# Shaping an antibody Fv against a DUF3568 family protein

A lone tryptophan marks one end of the binding site on this DUF3568 family protein from Planctomycetota. The site follows its helix into a short loop and takes in nearby strands and a second helix. Nothing here is measured at the bench: all structures and outcomes come from computer prediction.

Target sequence: MDLCMKKGLCFMMPKNLLYIALLGITLFSNYGCVATLLVGGGAGAGTVAYLKGELKSTEEASIGSVWQAAHRAMKDLGFIVTNEEKNNLSAKLIAHGSEDTKIEINLESVSARLTNVKIRVGVFGNESLSRLTLERIKKHL

Starting antibody Fv: VH: DVQLQESGPSLVKPSQTLSLTCSVTGDSVSNNALSWIRKFPGNRLEYMGYVSILGIKYYNPSLKSRISITRDTSKNQYYLDLNSVTTEDTATYYCANEEVEYWGQGTLVTVSA VL: DIVLTQSPATLSVTPGNSVSLSCRASQSVDTFLHWYQQKSHESPRLLIKAASTLHSGIPSRFSGSGSGTDFTLSINSVETEDFGMYFCQQDKGQFYTFGGGTKLEIK

The predicted pose of the binder on its target:
């Protein structure tokens, strides 16, 4: 299916167009901040949204700083961290409180100074406890 | 800023209950987790337990049957009760905030007959 | 429980010299390790949090390093006000634990 020679414009071949399209899709996928601007009304840090049982926030701190703050927040609430995964780009912790209440916190590095935070409490979500958790995280940043 | 101050008796007899108060200024007890820590003669520190901002309590297993940590939001105070004390409970007792950044000045409690 | 072992137990130093104090954890505490100074008749004072972060108001001659199980507090050019007890403390586990302390004393 290689039609390079037909019109003298080999660069019209799907390979180059596919690469540009994939690069564009990748770049557009990384523009989550645009959706945050439309929902939160501000650029970057400080935008908070609660959707489908998850509290989402962008914090002006490194993923390492937010990771530390999240652990301290669990202590504030009396939750015990039972599972954790962390690398330079993303982190996840799971903590349990009284009566098997579960808090799941997912972190994603946006930049050296910006971290996306997702908080889910229980299977169906708990907005009040999710917002308290975020408040405690922010206190420790 | 948050300030913490311990108060209570300096002398307690063996088998009695040691009761201490931590008074908080600069913030509300409902907004803070608080820890009790003691320092024995010989400079060994022991974390005794804490109460979370939700009122959930965690105690050092070595003290579990003897310790109670409570709070009173109307008085902005935390309390430590340690039952059935012995001379080995002689220590300086501290309260400290959630980050263990702010410590009270400490109160020495001696347990002797 | 996570046991923290500090060494040496006592360190004698002439002011102006530099020293390092060691804290080793019985299992990984990641960077959830903190350093405190306690002088006679005073409450402990936080020096270093999260292994390496200098606490506000602490002189820059203090520094911390390490992660996992092995941690070091360094004091560059010890001053006379630095003498006293030094404790490491971890908050990775459910219950905070302290090291046995290092006494820094004048030589």
């Amino acid at each position: 299916m290689d039609l390079c020679m037909k019109k003298g414009l080999c660069f019209m071949m799907p390979k180059n167009l596919l690469y540009i399209a994939l690069l564009g899709i990748t770049l557009f996928s990384n523009y989550g901040c645009v959706a945050t601007l439309l929902v939160g009304g501000g650029a970057g840090a400080g935008t908070v949204a609660y959707l489908k049982g998850e509290l989402k926030s962008t914090e002006e701190a490194s993923i390492g700083s937010v990771w530390q703050a999240a652990h301290r927040a669990m202590k504030d609430l009396g939750f015990i961290v039972t599972n954790e995964e962390k690398n330079n780009l993303s982190a996840k912790l799971i903590a349990h409180g009284s009566e098997d209440t579960k808090i799941e916190i997912n972190l994603e590095s946006v930049s050296a100074r910006l971290t996306n935070v997702k908080i889910r409490v229980g299977v169906f979500g708990n907005e009040s406890l999710s917002r308290l958790t975020l408040e405690r995280i922010k206190k420790h940043l | 800023d948050v300030q913490l101050q311990e108060s209570g008796p300096s002398l307690v007899k063996p088998s009695q209950t040691l009761s201490l108060t931590c008074s908080v200024t600069g913030d509300s007890v409902s907004n803070n987790a608080l820890s009790w820590i003691r320092k024995f003669p010989g400079n060994r520190l022991e974390y005794m337990g804490y109460v979370s901002i939700l009122g959930i309590k965690y105690y050092n297993p070595s003290l579990k049957s003897r310790i109670s940590i409570t709070r009173d939001t109307s008085k902005n105070q935390y309390y430590l009760d340690l039952n059935s004390v012995t001379t080995e409970d002689t220590a300086t007792y501290y309260c400290a905030n959630e980050e263990v950044e702010y410590w009270g000045q400490g109160t020495l409690v001696t347990v002797s007959a | 429980d996570i046991v923290l072992t500090q060494s040496p137990a006592t360190l004698s130093v002439t002011p102006g010299n530099s020293v390092s104090l060691s804290c080793r954890a019985s299992q990984s505490v990641d960077t959830f390790l903190h350093w405190y100074q306690q002088k006679s008749h005073e409450s402990p004072r936080l020096l270093i949090k999260a292994a390496s972060t200098l606490h506000s108001g602490i002189p820059s001659r203090f520094s911390g390093s390490g992660s996992g199980t092995d941690f070091t507090l360094s004091i560059n050019s010890v001053e006379t006000e630095d003498f006293g007890m030094y404790f490491c403390q971890q908050d990775k586990g459910q219950f905070y634990t302290f090291g046995g302390g290092t006494k820094l004393e004048i030589k």

Binder residues are marked HC (heavy chain) or LC (light chain), and unmarked residues belong to the target. Numbering is sequential along each chain, rather than following an antibody scheme. Each mutant is made from, and compared with, the best design so far.

## Around Lys75 and Leu77

What happens with LC Lys92 to Val and LC Gly93 to Met?

Prediction: The pair is predicted to be harmful. In CDR3, LC Lys92 forms a salt bridge with Glu84, and the backbone of LC Gly93 hydrogen-bonds to Lys75. Valine only grazes Lys75, and methionine finds no lasting partner. A new salt bridge from LC Asp91 to Lys75 apparently cannot cover these losses.

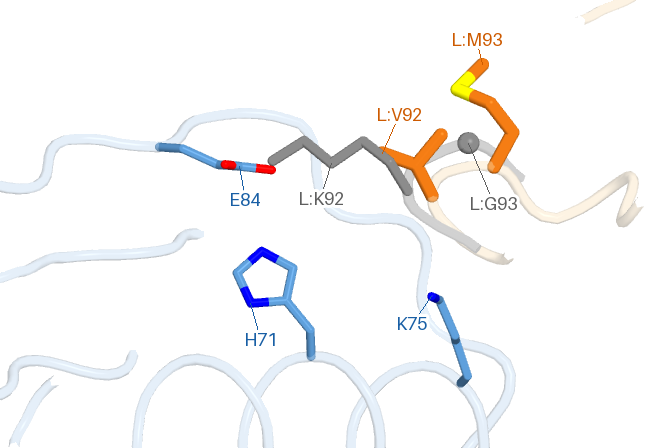
LC Lys92 to Val and LC Gly93 to Met near His71, Lys75 and Glu84, with old side chains gray, new ones orange and target residues blue. Throughout, dashed lines are the polar contacts of just the one model drawn; the text goes by what most predictions agree on, which may be fewer bonds.

How does the design take HC Ser52 to Asn with LC Asp30 to Asn?

Prediction: This mutant is predicted to be harmful. HC Ser52, in CDR2, rests against Leu77 and hydrogen-bonds to its backbone. Asparagine bonds to the backbone of Lys75 and Asp76 instead, while HC Ile53 and HC Tyr58 lose their hydrogen bonds to the target backbone, suggesting a displaced loop. LC residue 30 stays peripheral.

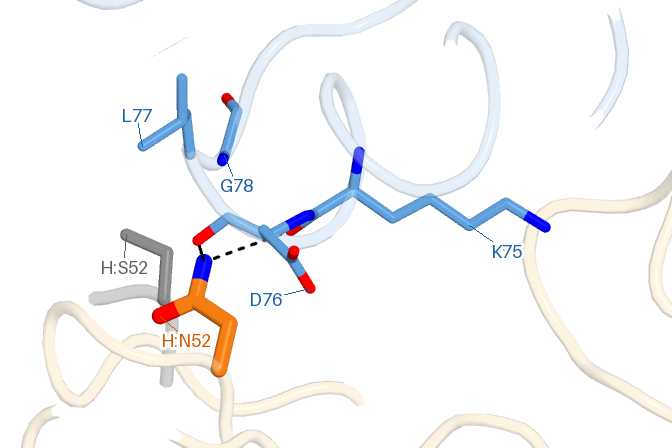
HC Ser52 to Asn beside Lys75, Asp76, Leu77 and Gly78.

What about HC Ser52 to Glu with LC Asp91 to Arg?

Prediction: These mutations are predicted to be very harmful, leaving no reliable binding geometry. Glutamate would bring negative charge near Asp76, and arginine positive charge near Arg72 and Lys75, which LC Asp91 brushes. Either repulsion could contribute.

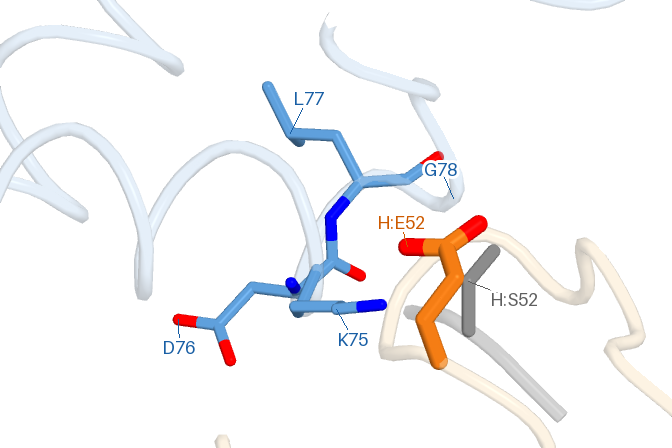
HC Ser52 to Glu, overlaid on the earlier pose, with Lys75, Asp76, Leu77 and Gly78.

What follows from HC Ser52 to Arg, LC Phe32 to Tyr, LC Phe95 to Ile and LC Tyr96 to Phe?

Prediction: The set is predicted to be severely harmful, and the Fv's placement becomes uncertain. Arginine may not fit where serine meets the Leu77 backbone. However, the rings lying against Gln68 and His71 (LC Phe32) and Lys75 (LC Tyr96) also change, so the cause is unresolved.

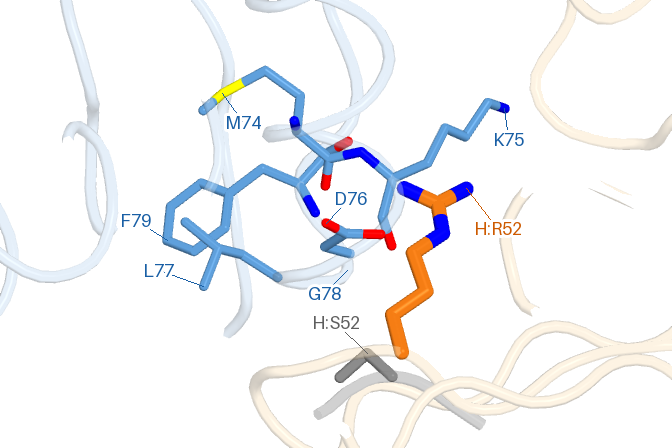
HC Ser52 to Arg, overlaid on the earlier pose, with the target stretch from Met74 to Phe79.

## The charged faces of the helices

What do HC Asn32 to Asp and LC Tyr96 to Asn do?

Prediction: They are predicted to be harmless, with no clear gain. HC Asn32 hardly reaches Lys139, whereas aspartate forms salt bridges with both it and Arg136. The new charge also sits near Asp76, and HC Ile53 loses some packing, which may cancel the benefit. LC Asn96 trades packing against Lys75 for a hydrogen bond. The mutations are not kept.

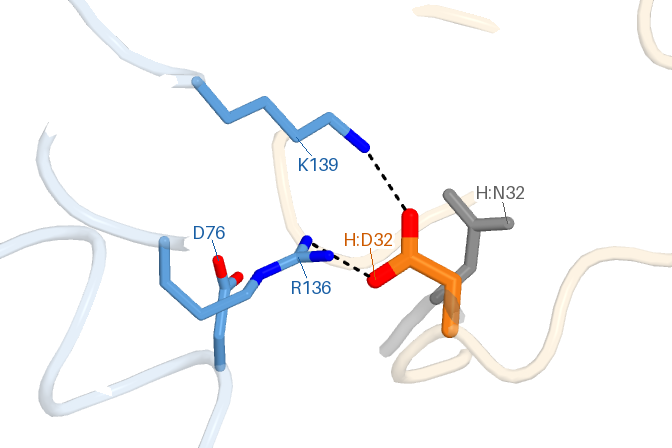
HC Asn32 to Asp among Asp76, Arg136 and Lys139.

How do LC Asp91 to His and LC Tyr96 to Phe fare?

Prediction: This pair is predicted to be harmless, but is not carried forward. Histidine leans on Arg72, which the aspartate only skims. Phenylalanine still lies against Lys75, so the tyrosine hydroxyl appears dispensable.

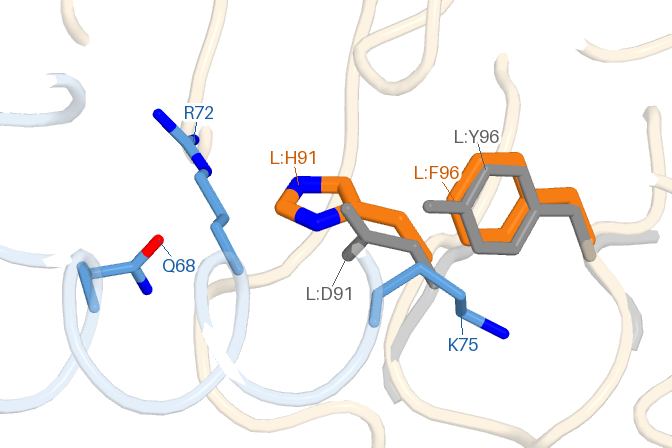
LC Asp91 to His and LC Tyr96 to Phe with Gln68, Arg72 and Lys75.

## The Gly78 loop and the Trp67 edge

What comes of HC Tyr50 to Pro, HC Tyr58 to Ile, LC Asp30 to Phe and LC Gly93 to Arg?

Prediction: Together they are predicted to be very harmful. Proline gives up the contact of HC Tyr50 with Gly78 and may distort its own strand. LC Arg93 loses glycine's backbone bond to Lys75. HC Ile58 still covers Gly78 and Ile80, without tyrosine's hydrogen bond, and LC Phe30 scarcely meets Trp67. Proline and arginine are plausible causes, though neither is tested alone.

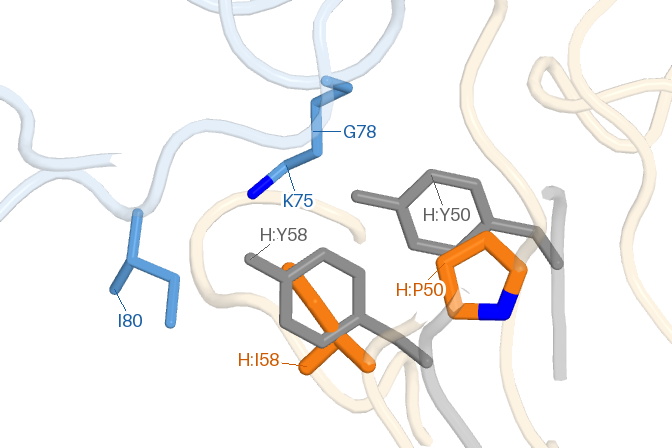
HC Tyr58 to Ile and HC Tyr50 to Pro near Lys75, Gly78 and Ile80.

And HC Tyr58 to Leu with LC Asp30 to Glu?

Prediction: The pair is predicted to be helpful, and becomes the best design so far. Glutamate, one carbon longer than aspartate, reaches Trp67 and hydrogen-bonds to it, despite nearing the like charge of Glu84. Leucine stays against Gly78 but gives up the hydrogen bond and the Ile80 contact, while HC Tyr50 now meets Lys75. Either mutation could supply the gain.

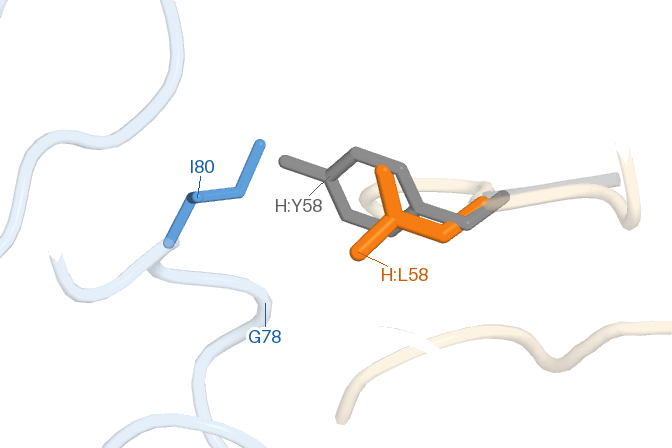
HC Tyr58 to Leu beside Gly78 and Ile80.

## Along the helix from Gln68 to Leu77

What is the effect of HC Leu54 to Gly and LC His34 to Tyr?

Prediction: The mutant is predicted to be severely harmful, with no dependable model of the complex. Glycine removes a hydrophobic side chain from Leu77. Tyrosine replaces a histidine that hydrogen-bonds to Arg72, and may crowd that spot.

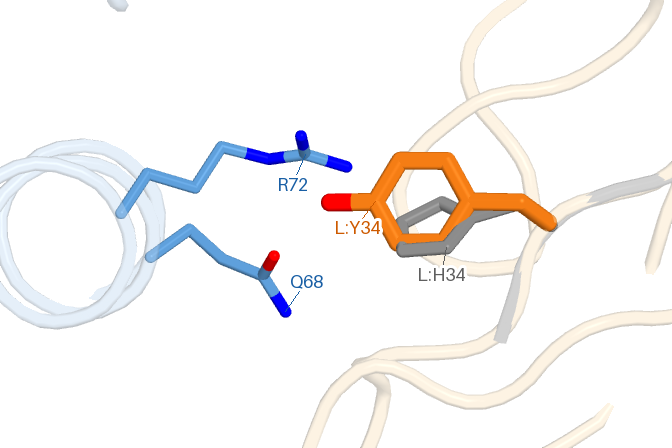
LC His34 to Tyr, overlaid on the earlier pose, with Gln68 and Arg72.

What about HC Ala33 to Phe, HC Ser52 to Gly, LC Phe32 to Leu and LC Tyr96 to Phe?

Prediction: This combination is predicted to be very harmful, and no convincing arrangement emerges. It adds bulk near Asp76, removes the serine hydroxyl beside Leu77, and replaces the ring against Trp67, Gln68 and His71. LC Phe96, tolerated earlier, is the least likely cause.

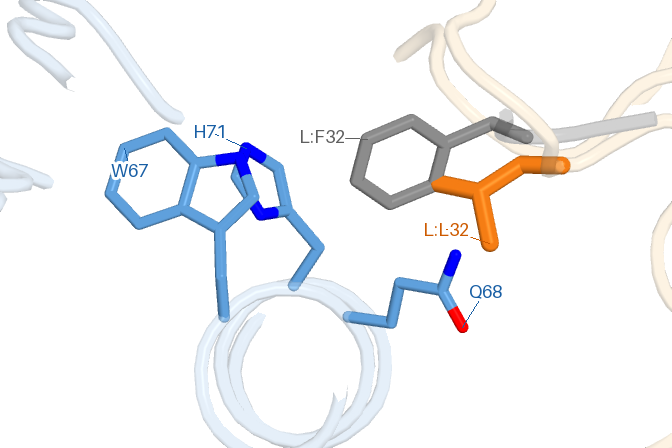
LC Phe32 to Leu with Trp67, Gln68 and His71.

What happens with HC Ile53 to Tyr, HC Ile56 to His, LC Phe32 to Asn and LC Tyr96 to Gln?

Prediction: These mutations are predicted to be highly harmful, leaving the docking uncertain. HC Ile53 nestles among Leu77, Leu132 and Arg136, where tyrosine may be too large, and HC Ile56 covers Gly78. Both LC rings give way to amides, so lost packing on either chain could be responsible.

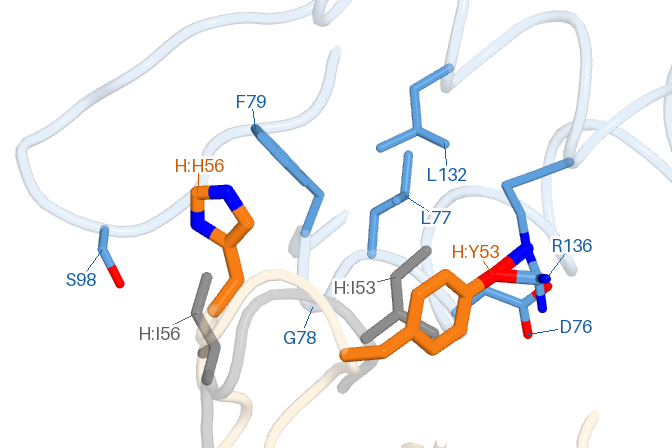
HC Ile53 to Tyr and HC Ile56 to His near Asp76 through Phe79, Ser98, Leu132 and Arg136.

How do HC Glu98 to Leu and LC Ala50 to Leu play out?

Prediction: They are predicted to be helpful, and both join the best design so far. HC Glu98, in CDR3, holds a negative charge near Asp76. Leucine packs there instead, plausibly easing repulsion, although HC Glu99 now lies near Asp76. LC Leu50 rests on Gln68, which alanine hardly reaches. Elsewhere, HC Ile56 gains contact with Phe79, HC Ile53 shifts from Leu77 and Leu132 toward Asp76, and HC Asn31 loses its backbone bond to Arg136.

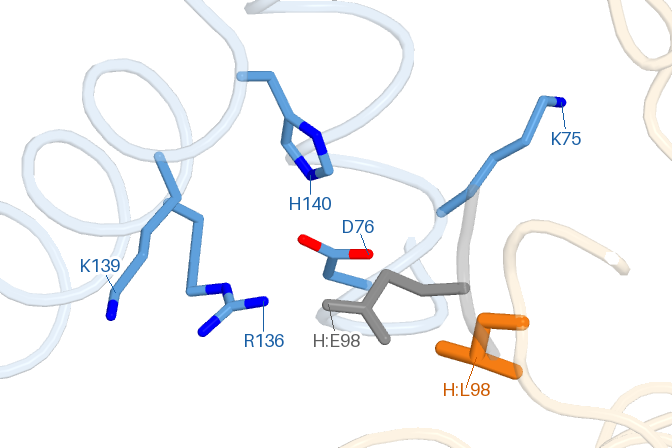
HC Glu98 to Leu with Lys75, Asp76, Arg136, Lys139 and His140.

## Around Arg136, Ile80 and Asp76

What results from HC Asn31 to Glu, LC Leu50 to Ala, LC Gln94 to Met and LC Tyr96 to Phe?

Prediction: The set is predicted to be harmless, but no improvement, and is left behind. HC Glu31 turns a glancing contact into salt bridges with Arg136 and Lys139, while LC Ala50 loses the packing on Gln68, so the two may offset each other. LC Met94 and LC Phe96 preserve the contacts with Ile80 and Lys75, respectively.

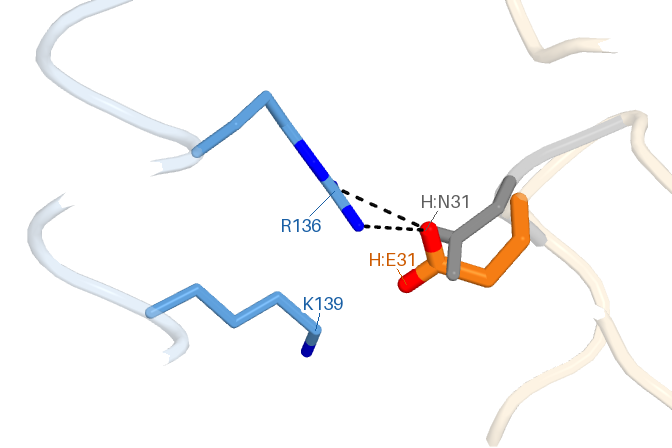
HC Asn31 to Glu facing Arg136 and Lys139.

What about HC Asn31 to Asp with LC Thr31 to Gly?

Prediction: This pair is predicted to be harmless, and is not retained. Aspartate, perhaps too short, makes no lasting contact with Arg136. Glycine gives up threonine's hydrogen bond to Gln68 with little apparent cost.

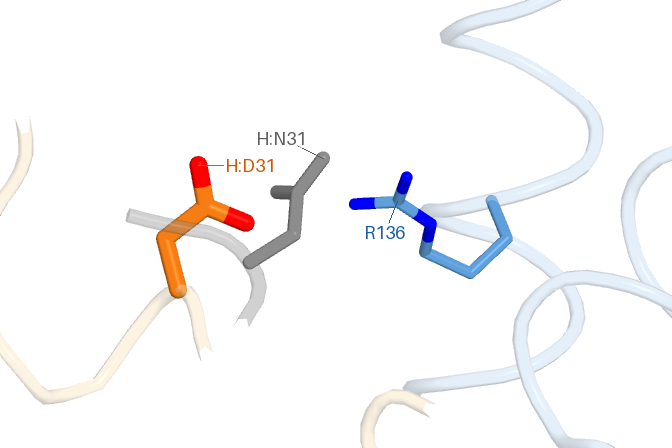
HC Asn31 to Asp near Arg136.

How do HC Asn31 to Gln and LC Gln94 to Phe compare?

Prediction: These too are predicted to be harmless, and the best design so far stands. HC Gln31 finds no steady partner. Phenylalanine lies against Ile80 as LC Gln94 does, suggesting that this spot accepts varied side chains.

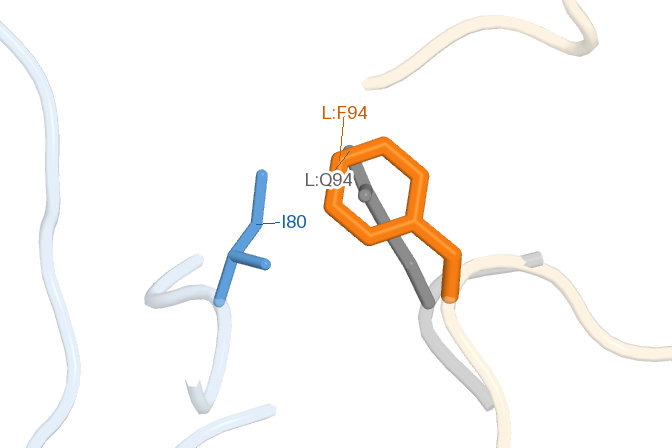
LC Gln94 to Phe beside Ile80.

What follows from HC Ala33 to Pro, HC Leu34 to Trp, HC Val100 to Leu and LC Phe95 to Pro?

Prediction: The combination is predicted to be helpful, and all four mutations are kept. None of the old residues holds a steady target contact, and among the new ones only HC Pro33 does, packing against Asp76 as HC Ile53 and HC Leu98 let go of it. At Arg72, HC Glu99 gains a salt bridge while LC Asp91 loses one, LC Leu50 packs in, and the like charge of LC Lys49 comes close. The mutations may reshape the loops, but the contacts cannot say which matters.

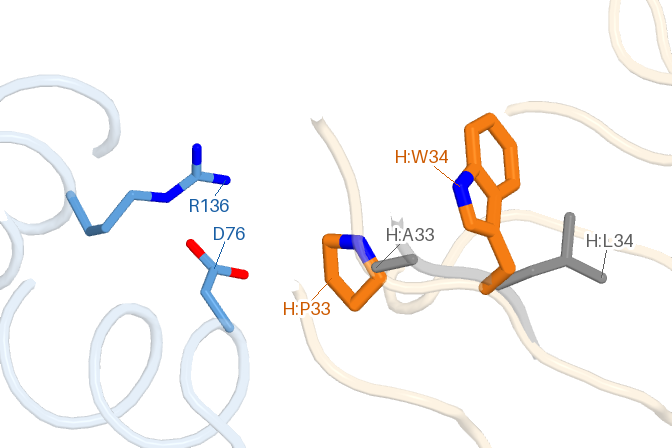
HC Ala33 to Pro and HC Leu34 to Trp with Asp76 and Arg136.

## What this target wants

That last mutant is the best overall, predicted to be far better than the start, with a confidently modelled interface. Its new residues are HC Pro33, HC Trp34, HC Leu58, HC Leu98, HC Leu100, LC Glu30, LC Leu50 and LC Pro95.

Final design: VH: DVQLQESGPSLVKPSQTLSLTCSVTGDSVSNNPWSWIRKFPGNRLEYMGYVSILGIKLYNPSLKSRISITRDTSKNQYYLDLNSVTTEDTATYYCANLELEYWGQGTLVTVSA VL: DIVLTQSPATLSVTPGNSVSLSCRASQSVETFLHWYQQKSHESPRLLIKLASTLHSGIPSRFSGSGSGTDFTLSINSVETEDFGMYFCQQDKGQPYTFGGGTKLEIK

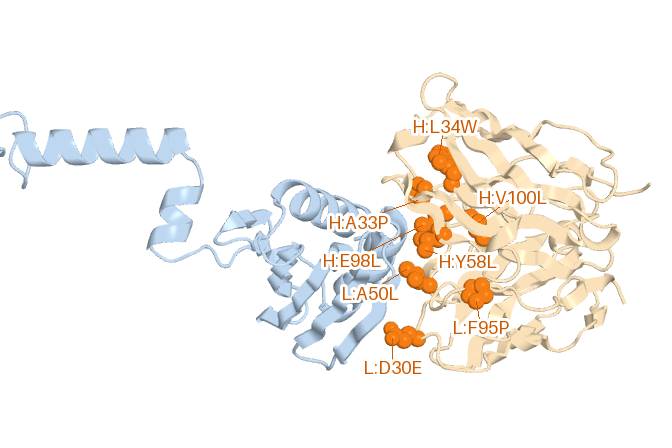
The final complex, with the target pale blue, the binder pale orange and side chains that differ from the start as orange spheres.

The predictions favor a close fit to the stretch from Lys75 to Gly78. HC Ser52 and HC Ile53 hydrogen-bond to its backbone, while aliphatic side chains at HC 53, 54, 56 and 58 cover Leu77, Gly78 and their neighbors. Lys75 is flanked by HC Tyr50, HC Leu98 and LC Tyr96 (phenylalanine also serves), and pairs with LC Asp91. Beside Asp76, uncharged residues such as HC Pro33 appear to suit.

Farther along the helix, the predictions favor HC Glu99 and LC Leu50 at Arg72, the LC Phe32 ring on Gln68 and His71, and LC Glu30 reaching Trp67. LC Lys92 supplies a positive partner for Glu84. HC 31, LC 31 and LC 94 look permissive, and extra salt bridges to Arg136 and Lys139 bring no net gain in the combinations tried.

The predictions argue against replacing HC Ser52, LC Phe32 or LC Gly93, and for caution with proline at HC 50, glycine at HC 54, arginine at LC 91 or tyrosine at LC 34. Every mutant carrying one of these changes fares worse, though always alongside other mutations.